User: The target is a RAMA domain-containing protein from Actinomycetes: MPKISVDDEVYAVLEDNARGFEEPNDVLRRLLLGPNRAQPRRRGSAGGSTHSPRGKLAPLIASGIIKAGDTLTHAQVRKGQTWTAVVEPDGRIKTDQGRYDYPSPALGDLTGTSVDGWRSWTHDQSGKTLHQLRQEAGTS
The starting design is an 85-residue minibinder: SKFMEKFLAFAVKHMGDPQDAKYYAKEVKENLKKHAHKLSEEMSEDELIVMALVLMPGSGLNMAKDFAKFLKKNLKAGLLDEYLS

Folding the sequences together gives this model.
């Protein structure tokens, strides 16, 4: 079985792009071969990390303005399209397409266009956009 | 630098927020210092996409694909070499 060596920085990127308990090879297969051809491998979980929270929503969680598990929605009513996401404990945004550090890529991967995720994601529990919540938190 | 000005425009387009774009650009700048010597015009699209994922963690595949195209364009224009010199 062929094996490759990756440095620590490449390994960290593979871990950051893992969905669930994907191993590095599973991530590479999904990214290089596409989701329909990916074959998850059996693996151990990634070890614990002492890294700071990576998601841009982390300050909003820390201040109590939003909570992990809260939901985000974007609707294009004229097109009859709606997309959803979940706030992760580390401030990342989870969609069907993966986990994202930033609101705009999280939405852009769903819509297929460049969008302003801070202004376009609505926090369902408050009825406010992420932009409004950030302004209320004074984190701009 | 001209490369960094072009990258900030790219980042604002994809991040939608100038603060996110500036923060993201700092991460990419750090990663470019470490990995830019591996970039060349001879790299395939797939190789550039993998490099883009290394340079831009947490951005997702679509942004990485667009960044790979951005890298190739700026390598051809010589702007990336100028920035890193």
Where do they meet?

Reply: All structures and outcomes here are computed from models of the complex, not measured. The site includes an aromatic and proline surface at target Y102, P105 and W118, contacted by binder M15, D17, D20, Y23 and Y24. Binder V50, L53 and L61 cover a hydrophobic patch at target L31 and L32. Salt bridges join binder D17, D20 and K34 to target R134, K56 and E9, respectively.

User: How does the start fare with H35Y, L53F and N62Q?

Reply: It comes out behind in the prediction. Originally, binder H35 in helix 2 has no stable contact, L53 in helix 3 rests against target L31, and binder N62 in helix 4 hydrogen-bonds to target D109. The variant cannot be placed reliably, so its contacts are unknown and no single swap takes the blame.

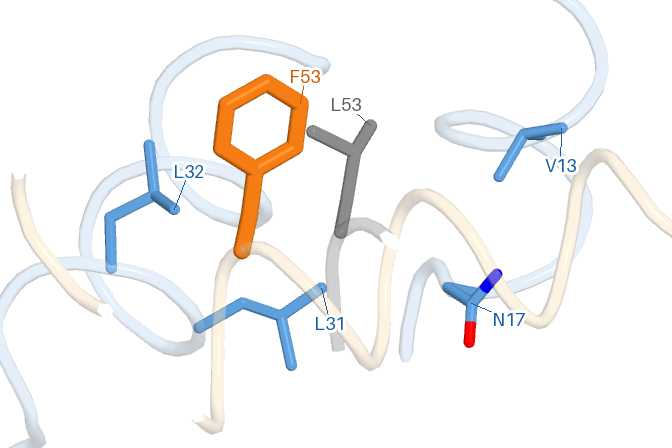
L53F is shown with target V13, N17, L31 and L32, with the old side chain gray, the new one orange and target residues blue. Each close-up shows one of several predicted models, with close polar atoms joined by dashes; only those that persist from model to model count as bonds in the text.

User: What about G58W?

Reply: That swap is computed to be unfavorable. Binder G58, in the loop between helices 3 and 4, forms a backbone-to-backbone hydrogen bond with target D101. The new pose is uncertain, but glycine may permit a close approach that bulky tryptophan obstructs.

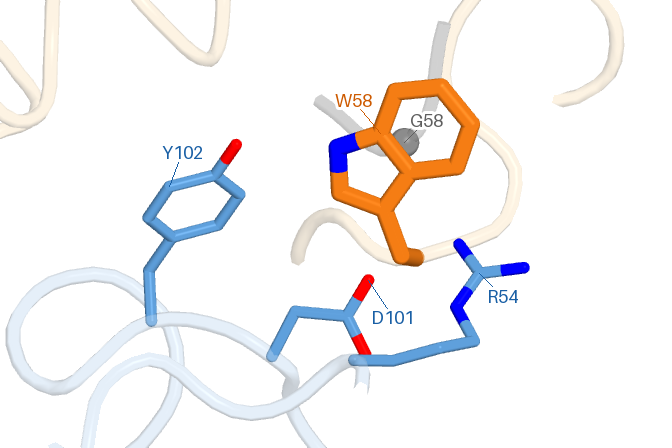
G58W is shown with target R54, D101 and Y102.

User: And D17V, V50W and L61W together?

Reply: The prediction puts them behind the running best. Binder D17, in a loop, lies against target W118 and pairs with R134, a salt bridge valine cannot make. Binder V50 in helix 3 and L61 in helix 4 touch target L32 and L31, respectively, where tryptophans may be too large. Without a dependable pose, lost charge and added bulk both remain possible causes.

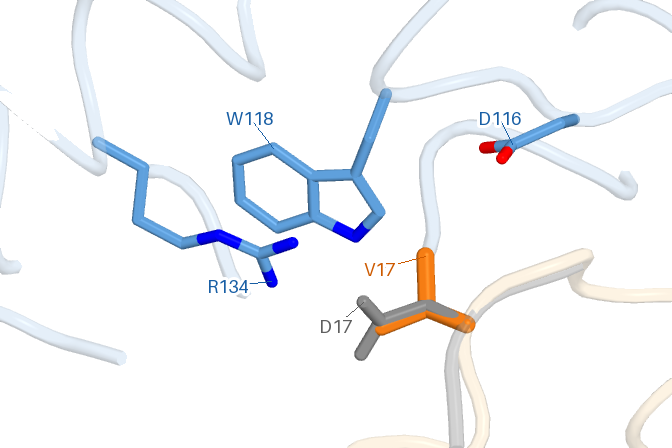
D17V is overlaid on the earlier pose, near target D116, W118 and R134.

User: What does V54I do?

Reply: It comes out about level in the prediction and is not kept. Binder V54 in helix 3 only grazes target V13. Isoleucine preserves the branched, hydrophobic character, which may explain the tie, though its placement is uncertain.

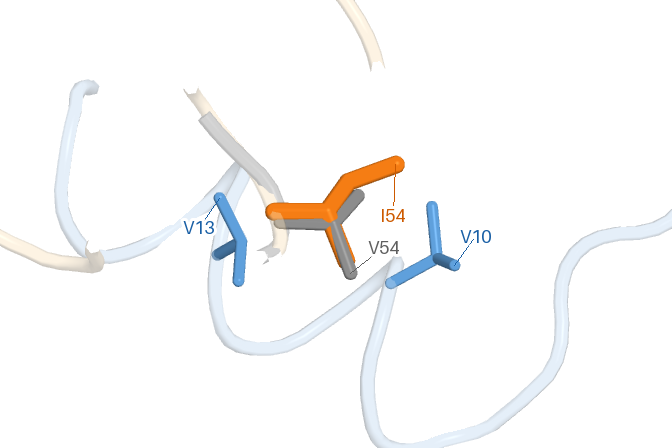
V54I is overlaid on the earlier pose, near target V10 and V13.

User: And L61I?

Reply: It is computed to be roughly neutral, so the start remains the running best. Either side chain reaches from helix 4 to target L31, and I61 adds a backbone hydrogen bond to target D109. Binder V50, V54 and N62 gain contacts with target L28, V10 and G108, respectively, but binder D20 loses its salt bridge to target K56. These changes may offset each other.

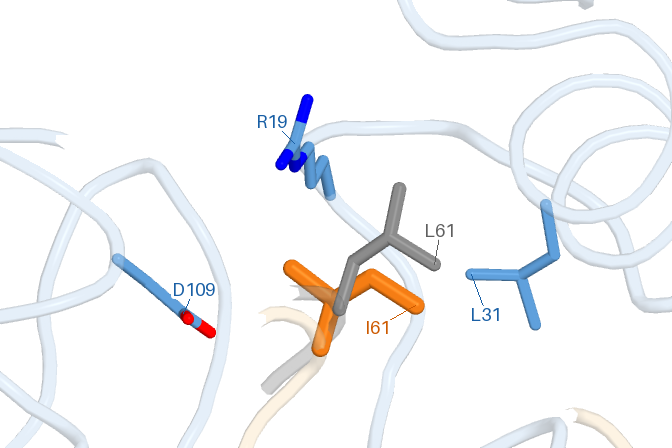
L61I appears with target R19, L31 and D109.

User: How does D20V compare?

Reply: It falls behind in the prediction. From helix 2, binder D20 pairs with target K56, nestles against Y102 and W118, and hydrogen-bonds to W118. No reliable pose emerges for the variant, but valine's side chain offers neither a charge nor a hydrogen-bond acceptor, which probably matters here.

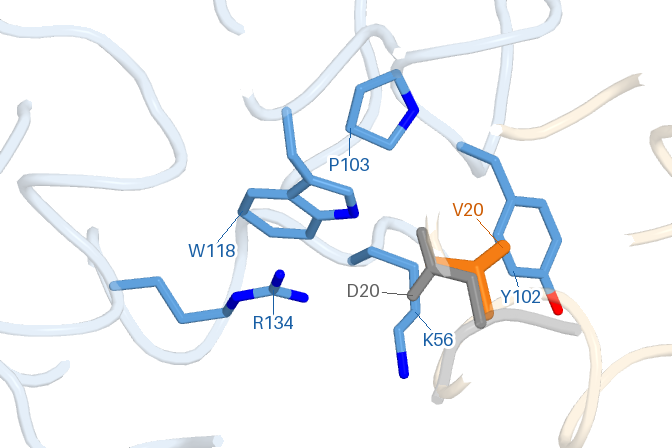
D20V is overlaid on the earlier pose, near target K56, Y102 and W118.

User: What happens with M15I, P57G and M63F?

Reply: This trial is computed to be unfavorable. Binder M15 in helix 1 lies against target Y102 and P105, with a backbone hydrogen bond to S104. Binder P57 in the loop only brushes target residues including R54 and D101, as binder M63 in helix 4 does target P105 and D109. Altered side-chain shapes or a looser loop could be responsible, but the swaps are not separated and the new contacts are unresolved.

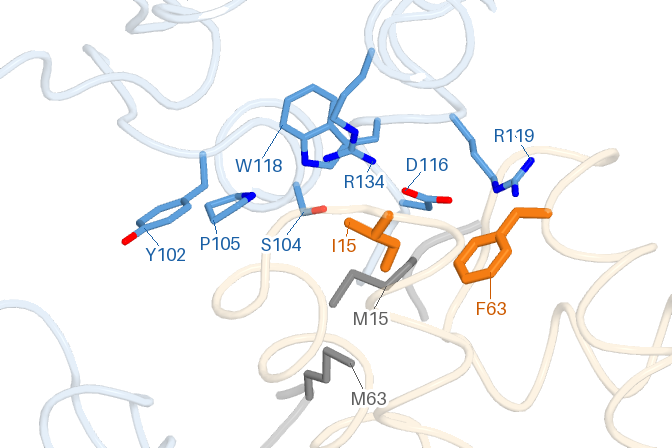
M15I and M63F appear with target residues including Y102, S104, P105 and W118.

User: And M15R on its own?

Reply: It comes out behind in the prediction, with no trustworthy placement. Methionine gives target Y102 and P105 a flexible, nonpolar partner. Arginine is also long, but its charged tip is presumably harder to bury against those rings.

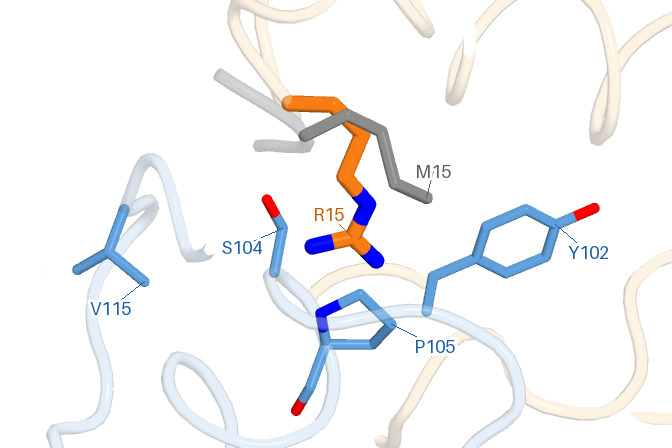
M15R is shown with target Y102, S104, P105 and V115.

User: What about G60E?

Reply: The computed effect is unfavorable. Binder G60, in the loop before helix 4, makes only glancing contact with target Y100 and D109. The variant's pose is unsettled, but glutamate might crowd the loop or repel target D109.

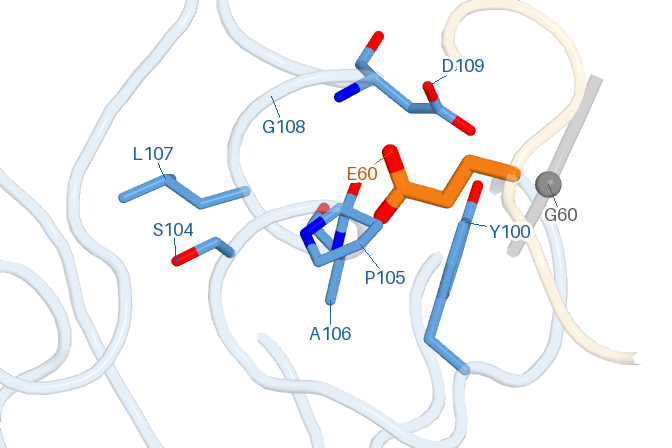
G60E is overlaid on the earlier pose, near target Y100, P105 and D109.

User: How do K13H, G60F and M63L fare?

Reply: They trail the running best in the prediction. Binder K13 in helix 1 scarcely reaches target S114, while binder G60 and M63 skim the surface around target D109. Such light contacts do not explain the result, and the new ones are uncertain. Losing the loop glycine is one possible cause, shared with G60E.

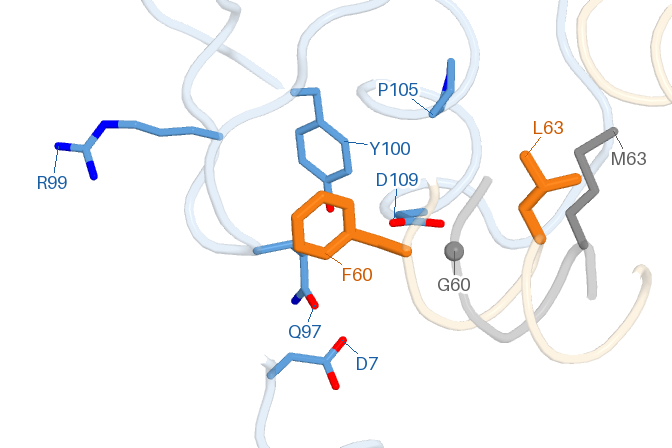
G60F and M63L appear with target residues including Y100, P105 and D109.

User: What does S59M do?

Reply: It is computed to be unfavorable. Binder S59, in the same loop, lightly touches target Y100 and P105. Methionine cannot be positioned with confidence; perhaps the loop has room only for something small.

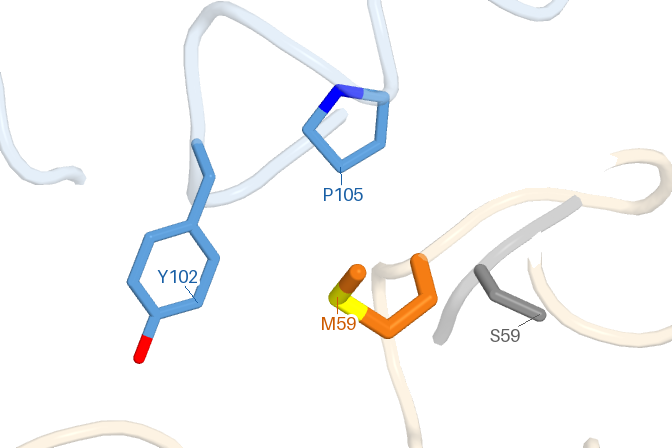
S59M is shown with target Y102 and P105.

User: And L53S, G60S and N62S?

Reply: Together they come out behind in the prediction, leaving the start as the running best. The serines replace binder L53 against target L31, the flexible binder G60, and binder N62 with its hydrogen bond to target D109. With no dependable model of the new interface, any of them could contribute.

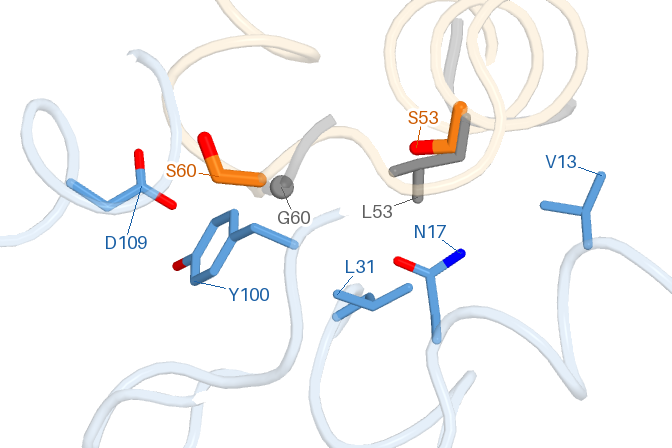
L53S and G60S are overlaid on the earlier pose, near target V13, N17, L31, Y100 and D109.

User: What about N62S alone?

Reply: It comes out ahead in the prediction and becomes the running best. Asparagine in helix 4 hydrogen-bonds to target D109, whereas serine hardly reaches it. The binder shifts: its D20 settles against target K56 and its V54 against target L32, while its L53 and L61 leave target L31. A smaller side chain may allow better overall seating, though the contacts alone do not establish why. The previous setback therefore probably involves L53S, G60S or the combination.

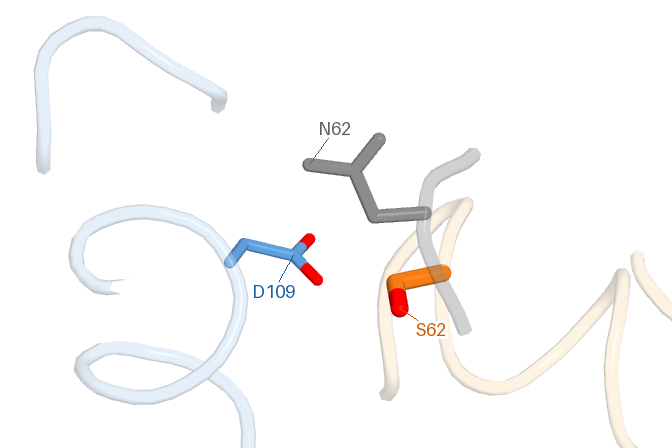
N62S is shown with target D109.

User: With S62 carried forward, what does Y23D do?

Reply: The prediction is about even, so the swap is not kept. In helix 2, tyrosine's contact with target Y102 gives way to a salt bridge with target K56. The pose moves, and binder D20 and V54 lose their packing against target W118 and L32, respectively. The new charge pair may just balance those losses.

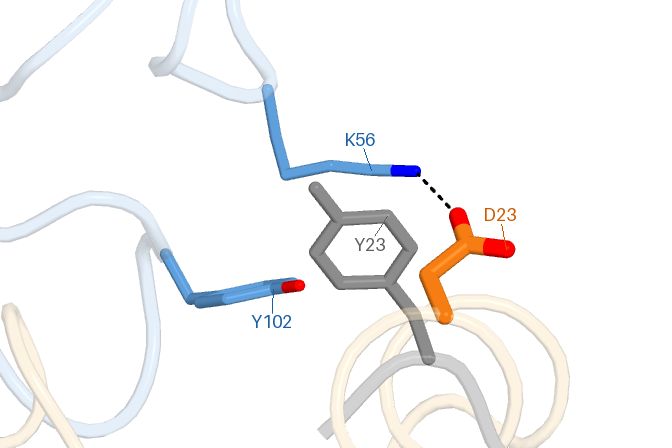
Y23D is shown with target K56 and Y102.

User: And Y23D combined with Y24M and E47Q?

Reply: This trial comes out far ahead in the prediction, and all three swaps enter the running best. Binder D23 again trades target Y102 for a salt bridge to K56. Next to it in helix 2, binder M24 keeps tyrosine's contact with target Y102 and adds a backbone hydrogen bond to it. In helix 3, binder E47 grazes target N17, while Q47 has no consistent partner.

Since Y23D alone is neutral, the gain appears to need at least one of the other swaps. Flexible methionine may fit target Y102 more closely, but no trial isolates it.

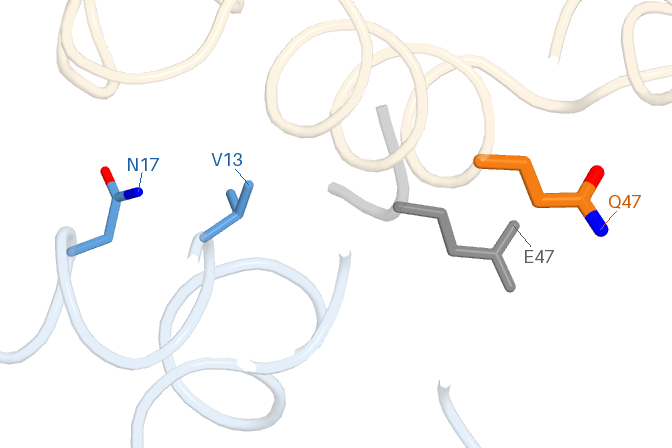
E47Q is shown with target V13 and N17.

User: From there, what about H14M, D23E and E27Q?

Reply: They are computed to be unfavorable and are not kept. In helix 1, binder H14 brushes target S104 and S114, and methionine brushes only S114. Binder E23 retains the salt bridge to target K56 and also leans against it, while binder M63 gains contact with target P105. In helix 2, binder E27 pairs with target R54, close to the negatively charged target D101; glutamine instead hydrogen-bonds to target Y102. Losing that salt bridge may outweigh the added contacts and eased repulsion, though the swaps cannot be judged separately.

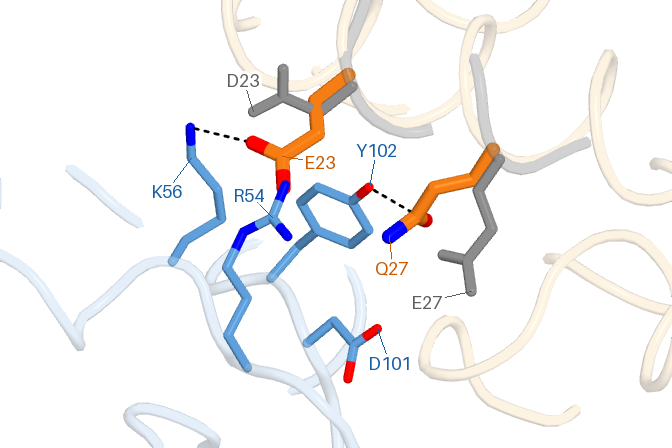
E27Q and D23E appear with target R54, K56, D101 and Y102.

User: Which design is best overall?

Reply: The one carrying Y23D, Y24M, E47Q and N62S, which comes out far ahead of the start in the prediction and has a confidently modelled interface: SKFMEKFLAFAVKHMGDPQDAKDMAKEVKENLKKHAHKLSEEMSEDQLIVMALVLMPGSGLSMAKDFAKFLKKNLKAGLLDEYLS

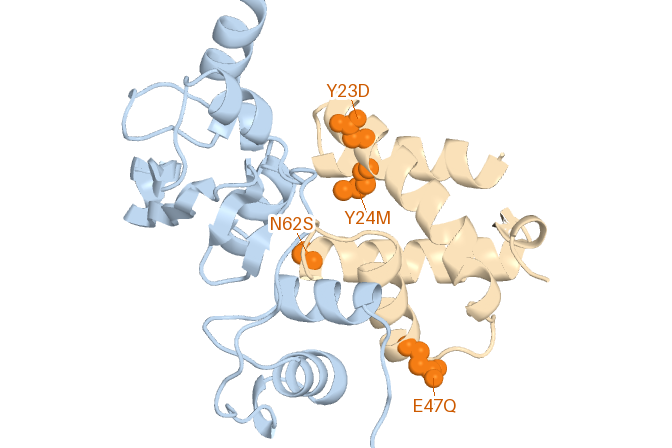
The final complex shows the target in pale blue and the binder in pale orange, with side chains that differ from the start as orange spheres.

User: What does this target want from a binder?

Reply: The predictions favor nonpolar contact around target Y102, supported by complementary charges. Binder M15 and M24 supply flexible, hydrophobic side chains against that ring. Among the acidic residues, binder D17 pairs with target R134, binder D20 and D23 with target K56, and binder E27 with target R54. Binder D17 and D20 also contact target W118, and basic binder K34 pairs with target E9.

They also favor small residues at binder G58, S59, G60 and S62, a stretch that makes backbone hydrogen bonds to target D101 and D109. Medium-sized aliphatic side chains suit binder positions 54 and 61, against target V10 and L31, with isoleucine about neutral at either in the starting design.

The predictions argue against enlarging binder residues 58 to 60, putting arginine at 15 or replacing the aspartate at 20 with valine. Large aromatics at binder 50, 53 and 61 also look unpromising, though that evidence comes only from combined swaps.